The target was kinesin light chain from Rotaria sordida, or possibly a single domain of it.

Target sequence: MGEYSKALTLYERGLEIWKIALPPNHPDLASSYGNIGNVYDNMGEYSKALSSHERSLEIHKIALPPNHPDLAASYNNIGNVYYKMGDYSKALSYYEKAHEIDRKTLPPNHPHIAQSKRSIDNVKKKM

Starting minibinder sequence: SKERKAMKEFLEELKELAKEYLDEEKLKEFLKRVDEFEKVFPDDKKAARFIAKASLEVAKGVLAQ

Every structure and binding outcome described here was predicted by computation, and none was measured.

The first design introduced R49Y into the third helix of the binder, where Arg49 had rested against target Leu22 and formed a salt bridge with target Asp28. The substitution was flagged as a predicted gain in affinity and entered the parent sequence, on which the next design was built. Tyr49 kept the Leu22 contact, hydrogen-bonded to Asp28, and engaged target Trp18 through both packing and a hydrogen bond from its own backbone. Binder Ala52 also reached target Ile17. The aromatic ring probably suited this largely nonpolar patch, while its hydroxyl preserved a polar partner for the aspartate.

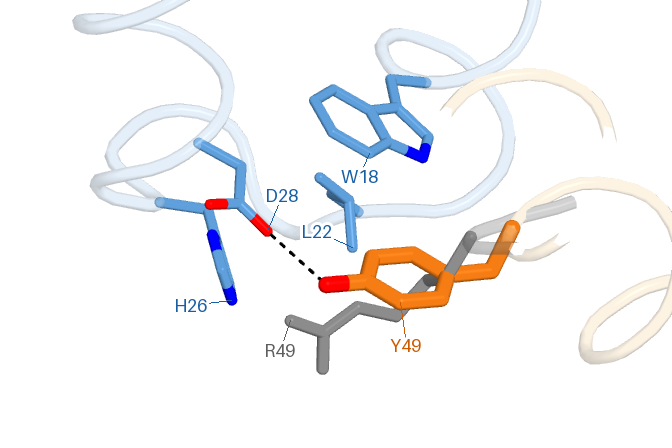
R49Y is shown with the old side chain in gray, the new one in orange, and target Trp18, Leu22, His26 and Asp28 in blue. Dashes in these pictures mark polar contacts in a single prediction; the text follows the consensus of the predictions, so the two can differ.

K53Y replaced a lysine, one helical turn further along, that lay against target Trp18. This variant was predicted to bind less well and was dropped. Tyr53 only grazed the tryptophan, suggesting that a rigid ring could not follow the surface as the flexible lysine chain had.

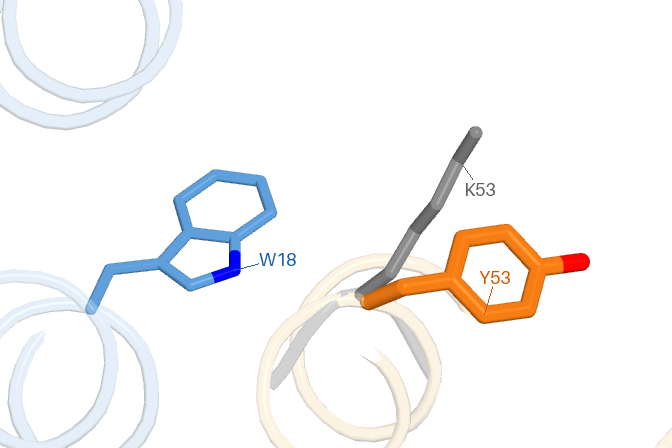
K53Y is shown beside target Trp18.

L27A shortened a leucine in the binder's second helix that had no persistent contact with the target. It left predicted binding essentially unchanged and was not retained. Ala27 likewise stayed clear of the interface, which probably explained the indifference.

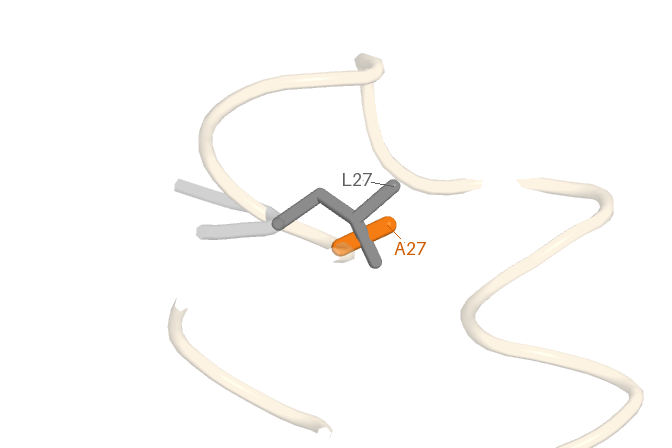
L27A is shown with no target residue near enough to be drawn.

K45L altered a third-helix lysine that only brushed Ala21 in a target loop. The prediction indicated little effect on affinity, and Lys45 was kept. Leu45 did settle against Ala21, but covering so small a residue at the edge of the site apparently offered little.

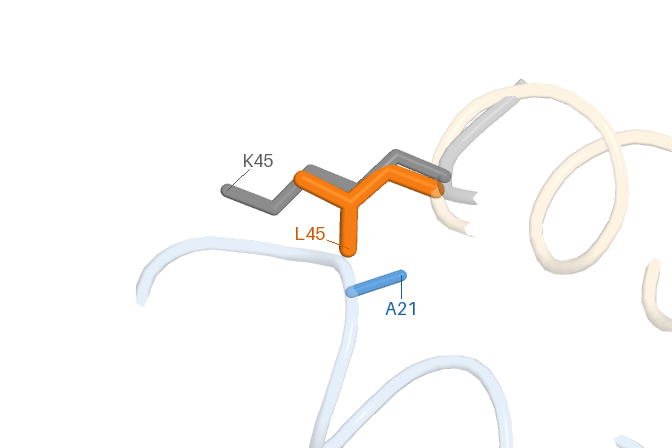
K45L is shown beside target Ala21.

L56Q placed an amide in the third helix where leucine had contacted target Tyr11 and Trp18. The variant was predicted to bind better and became the parent sequence. Gln56 retained both aromatic contacts and added hydrogen bonds to target Ser32 and Asn35. Glutamine plausibly suited this boundary between aromatic and polar surface, since its methylene groups could lie against the rings while its amide reached the polar residues.

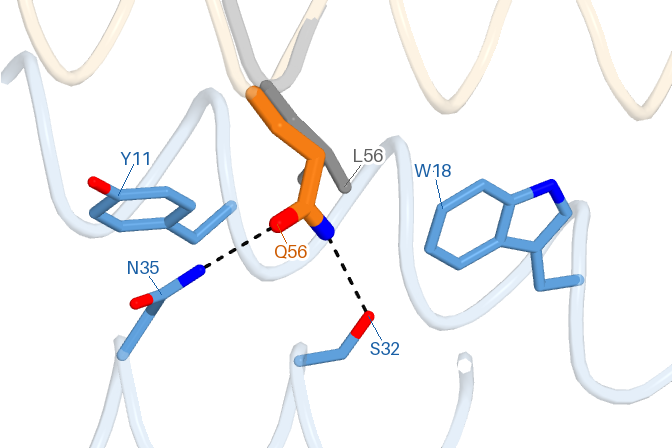
L56Q is shown among target Tyr11, Trp18, Ser32 and Asn35.

A52F enlarged a third-helix alanine that sat against target Gly14, Ile17 and Trp18. It strengthened predicted binding greatly and was carried forward. Phe52 kept Gly14 and Trp18, gave up Ile17, and extended to target Asp28 and Ser32. Because glycine has no side chain, the ring probably filled a hollow that alanine had left largely empty.

The surrounding interface shifted as well. Binder Glu3 and Met7 met target Ile20, and binder Lys45 met target Leu22. In exchange, binder Tyr49 lost its backbone hydrogen bond to Trp18, Lys53 lost its packing against that residue, and Ser55 lost a hydrogen bond to the backbone of target Leu10.

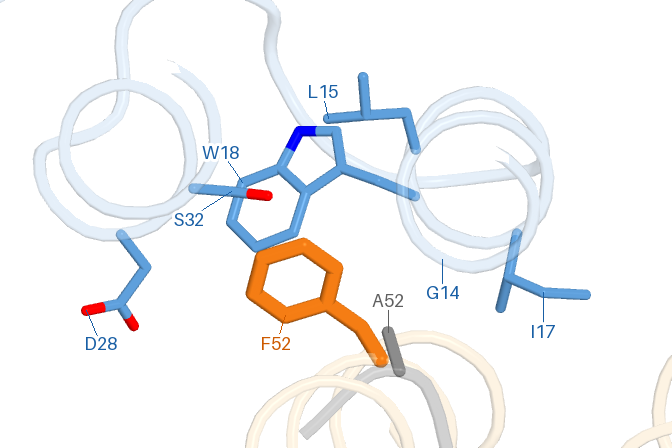
A52F is shown among target Gly14, Leu15, Ile17, Trp18, Asp28 and Ser32.

S55P changed a third-helix serine that by then lay only loosely against target Leu10 and Gly14. It was flagged as a large predicted loss of affinity and rejected. No reliable bound arrangement emerged, so new contacts could not be assigned. Proline lacks the amide hydrogen needed for helical hydrogen bonding, and it probably distorted the helix that carried most of the interface.

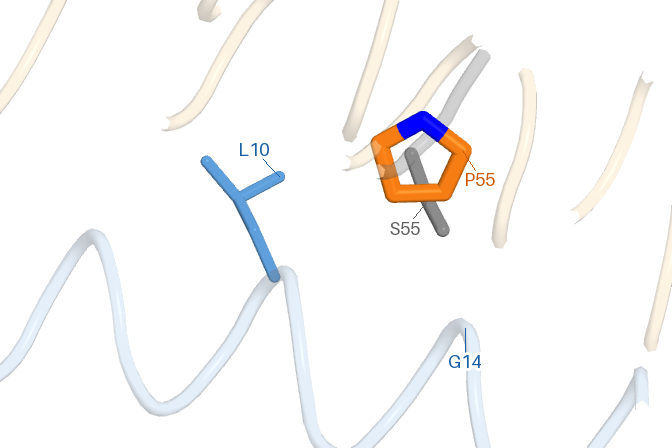
S55P is shown near target Leu10 and Gly14.

F10I, in the binder's first helix, removed a ring that lay across target Leu10, Arg13 and Ile17. The variant was discarded, its predicted binding being far weaker. Ile10 still touched Arg13 and Ile17 but no longer reached Leu10, and binder Ala48 lost contact with Ile17. Hydrophobicity alone was apparently insufficient, and the breadth of the ring seemed necessary to span this stretch of target helix.

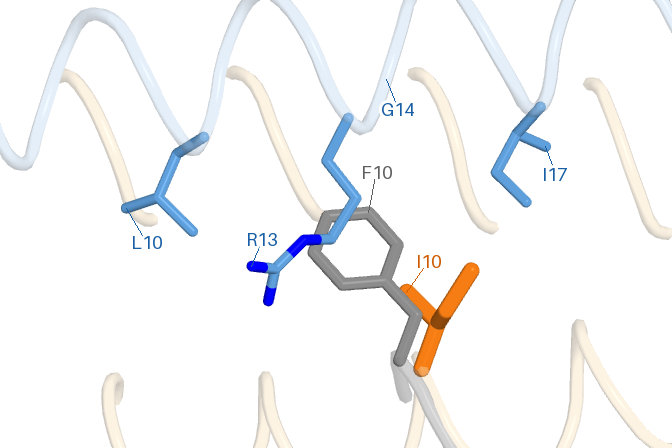
F10I is shown among target Leu10, Arg13, Gly14 and Ile17.

F52Y added a hydroxyl to the binder ring lodged among target Gly14, Trp18, Asp28 and Ser32. It weakened binding in the prediction, and phenylalanine was kept. Tyr52 preserved those contacts and formed hydrogen bonds to Ser32 and the backbone of Asp28, so the contacts alone did not explain the loss. Crowding, or the cost of stripping water from the hydroxyl, may have outweighed the new bonds.

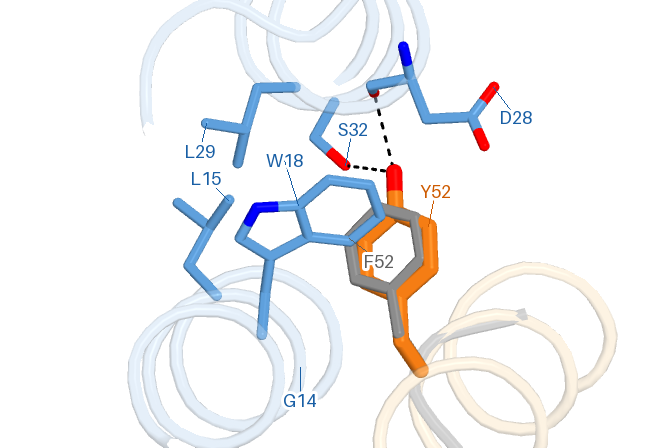
F52Y is shown among target Gly14, Leu15, Trp18, Asp28, Leu29 and Ser32.

E13R reversed the charge of a first-helix glutamate that formed a salt bridge with target Arg13. No appreciable change in affinity was predicted, and the parent sequence stood. The new arginine made no lasting target contact, while binder Tyr21 gained a hydrogen bond to target Lys6. The salt bridge may have been worth little, as is common for ion pairs exposed to water, or the new bond may have offset its loss.

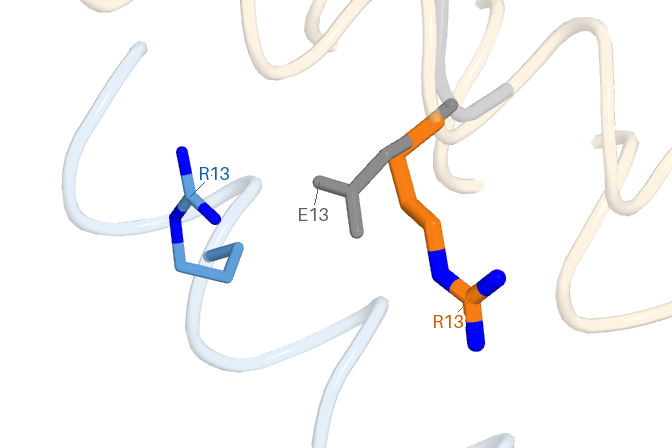
E13R is shown near target Arg13.

V58I lengthened a third-helix valine that rested on target Leu10. The variant showed neither gain nor loss in predicted binding and was set aside. Ile58 contacted the same leucine, and its extra carbon apparently found no further surface worth covering.

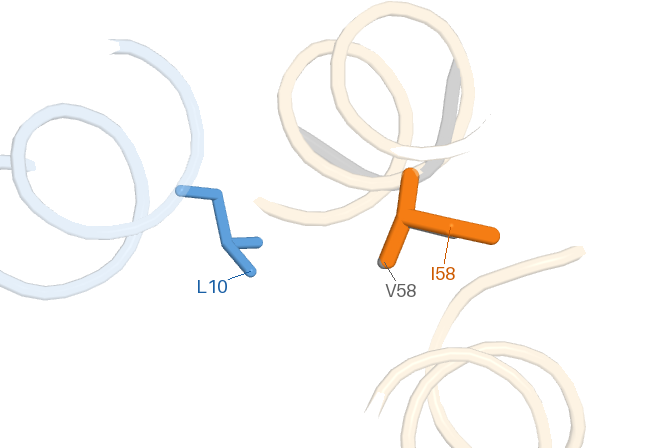
V58I is shown beside target Leu10.

F52Q exchanged the binder ring contacting target Gly14, Trp18, Asp28 and Ser32 for a flexible, polar side chain. It sharply weakened predicted binding and was not adopted. Gln52 kept Gly14 and Trp18 but lost Asp28 and Ser32. Binder Met7 also parted from target Ile20, and binder Gln56 lost its hydrogen bond to Ser32. The ring therefore seemed both to fill the hollow and to steady contacts around it.

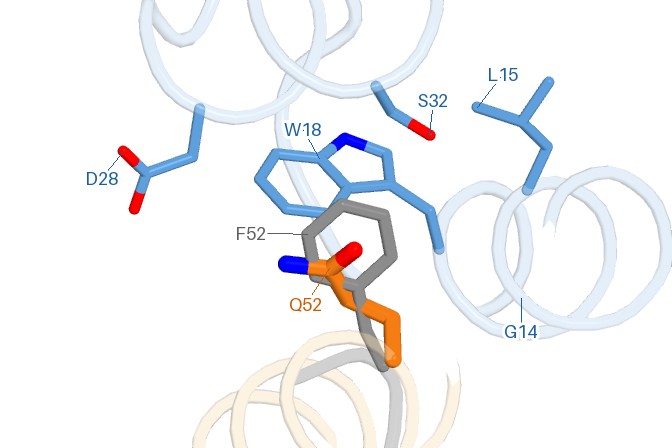
F52Q is shown among target Gly14, Leu15, Trp18, Asp28 and Ser32.

L63M, near the end of the binder's third helix, replaced a leucine in contact with target Tyr4, Ala7, Tyr11 and Val39. It registered as roughly neutral for predicted affinity, and leucine was retained. Met63 kept these contacts except for Tyr11, while binder Tyr21 gained one with target Glu3. This nonpolar patch appeared to accept either of two similarly sized hydrophobic side chains.

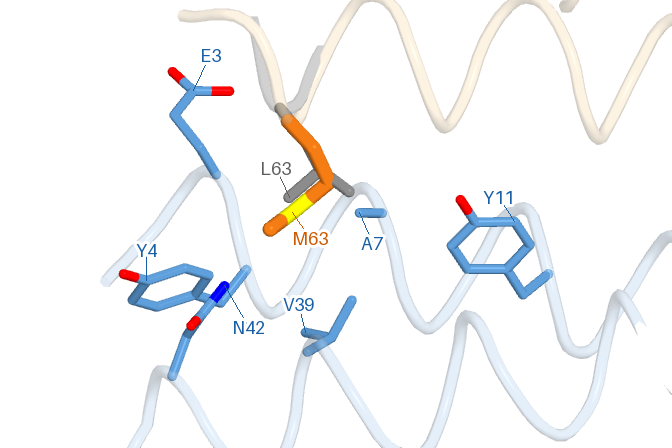
L63M is shown among target Glu3, Tyr4, Ala7, Tyr11, Val39 and Asn42.

F52N put a short amide in place of the binder ring that reached target Gly14, Trp18, Asp28 and Ser32. This variant was predicted to bind far more weakly and was dropped. Asn52 touched Gly14 and Trp18 and hydrogen-bonded to the Gly14 backbone, but fell short of Asp28 and Ser32. Contacts of binder Met7 with target Ile20 and binder Ala48 with target Leu22 also disappeared. A hydrogen bond was apparently poor compensation for the lost aromatic surface.

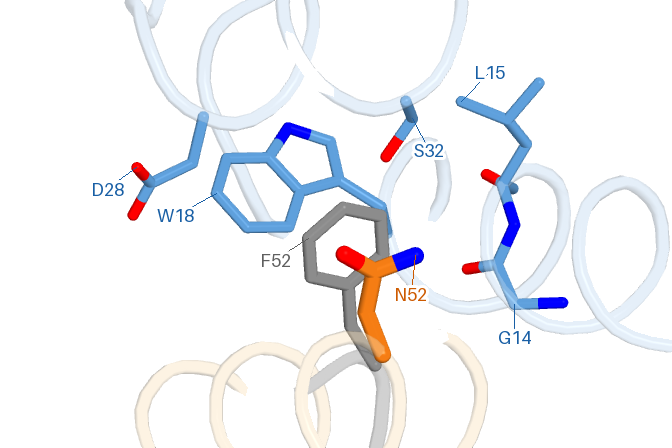
F52N is shown among target Gly14, Leu15, Trp18, Asp28 and Ser32.

F52I substituted a branched aliphatic side chain for the same ring, which had spanned target Gly14, Trp18, Asp28 and Ser32. It greatly weakened modelled binding and was rejected. Ile52 contacted Gly14, Ile17 and Trp18, as the original alanine had. Binder Tyr21 gained a contact with target Glu3, but binder Glu3 and Met7 left target Ile20, and binder Ala48 left Ile17. Since isoleucine is also nonpolar, the advantage of phenylalanine probably lay in its reach and flat shape as well.

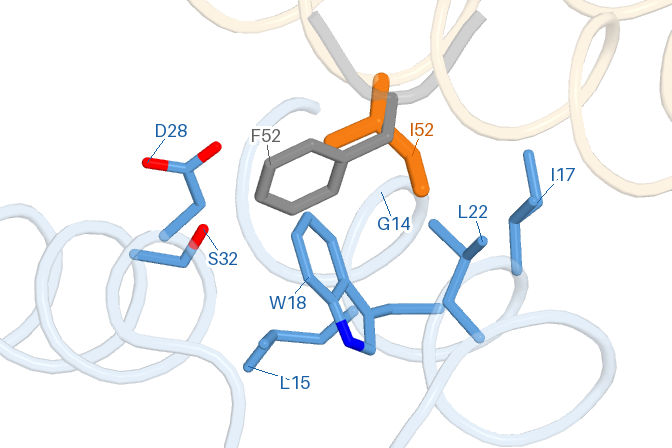
F52I is shown among target Gly14, Leu15, Ile17, Trp18, Leu22, Asp28 and Ser32.

E13D shortened the binder glutamate paired with target Arg13. The prediction pointed to much the same affinity, and glutamate was kept. Asp13 maintained the salt bridge, and binder Phe10 gained a contact with target Gly14. Together with the charge reversal, this suggested that position 13 was permissive in both length and charge.

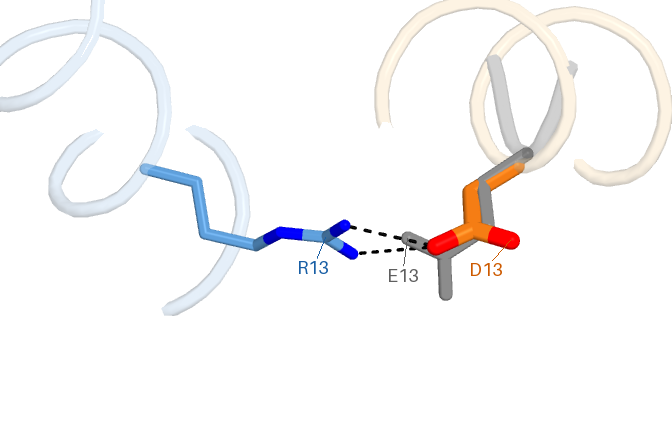
E13D is shown beside target Arg13.

Q56V replaced the binder glutamine that now lay against target Tyr11 and hydrogen-bonded to target Ser32. The variant was neither better nor worse in predicted binding, so Gln56 remained. Val56 kept the Tyr11 contact without the hydrogen bond, which qualified the earlier interpretation of L56Q. Either the polar contacts mattered less once Phe52 was present, or part of that earlier gain had come from removing a poorly fitting leucine.

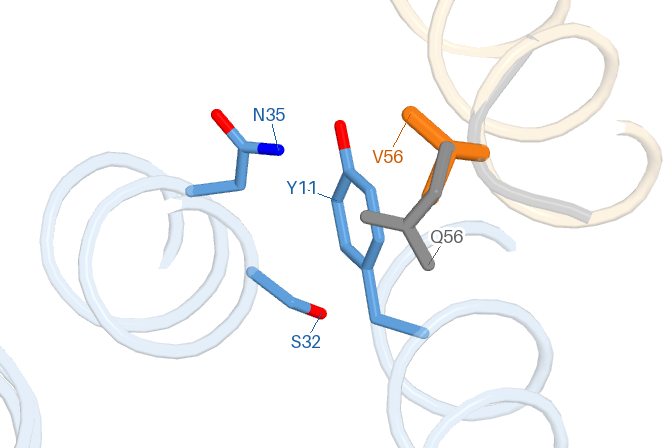
Q56V is shown among target Tyr11, Ser32 and Asn35.

K53R altered a binder lysine that, with Phe52 in place, made only glancing contact with target Asp28. It left predicted binding about the same and was not carried forward. Arg53 formed a salt bridge with Asp28, but competition from water may have limited its value. Both flexible, basic residues were thus tolerated where tyrosine, in an earlier parent sequence, had been unfavorable.

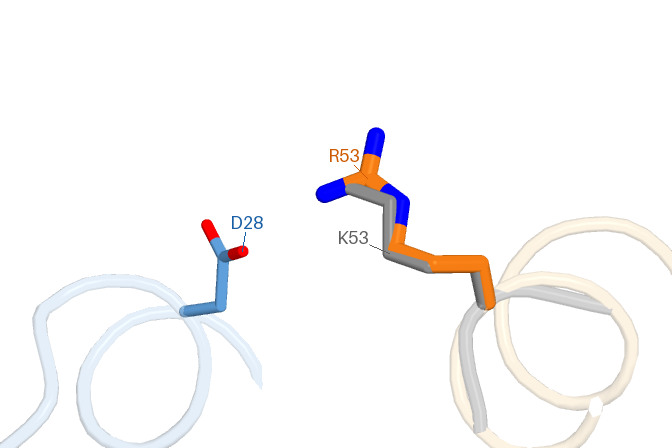
K53R is shown beside target Asp28.

V58A trimmed the binder valine adjoining target Leu10. Little change in affinity was forecast, and the parent sequence was retained. Ala58 scarcely reached Leu10, and binder Tyr21 lost its contact with target Lys6. As neither enlarging nor shrinking the side chain had mattered, position 58 probably contributed little.

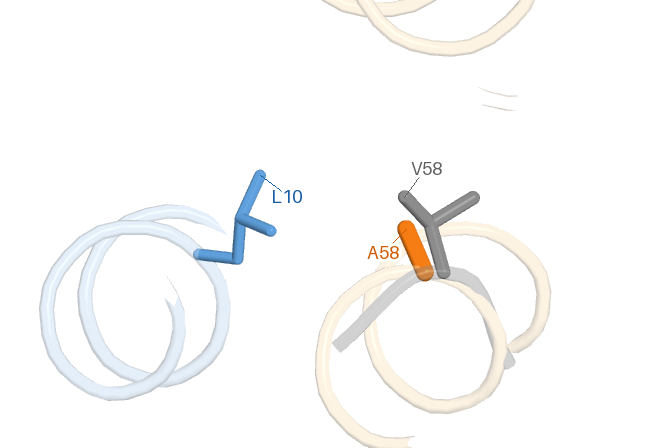
V58A is shown beside target Leu10.

The best design overall was R49Y+A52F+L56Q. It was predicted to bind far better than the starting sequence, and its interface was modelled with confidence.

Final minibinder sequence: SKERKAMKEFLEELKELAKEYLDEEKLKEFLKRVDEFEKVFPDDKKAAYFIFKASQEVAKGVLAQ

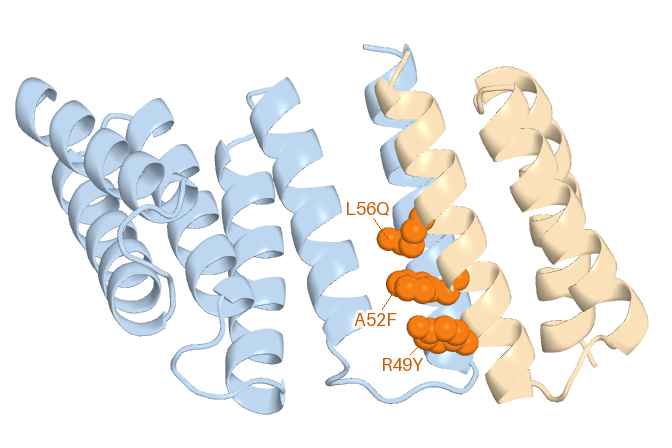
The whole final complex is shown with the target in pale blue, the binder in pale orange, and the side chains that differ from the start as orange spheres.

Taken together, the predictions favored an interface carried by aromatic side chains of the binder. Position 52 called for phenylalanine, reaching from target Gly14 and Trp18 to Asp28 and Ser32. Tyrosine was less favorable there, and alanine, isoleucine, glutamine and asparagine were far less so. At position 10, phenylalanine spanning target Leu10, Arg13 and Ile17 was strongly preferred to isoleucine. At position 49, tyrosine was preferred to arginine, covering target Trp18 and Leu22 while hydrogen-bonding to Asp28.

Around these rings, the predictions favored glutamine over leucine at binder position 56, beside target Tyr11, although valine served about as well once Phe52 was present. Leucine or methionine suited position 63, and positions 13, 27, 45 and 58 tolerated every substitution tried. The changes to avoid were loss of the ring at position 10 or 52, tyrosine at position 53, and proline at position 55 within the main binding helix. Added salt bridges and hydrogen bonds did not reliably improve predicted affinity, which appeared to depend more on aromatic rings closely fitted to the surface running from target Leu10 to Trp18.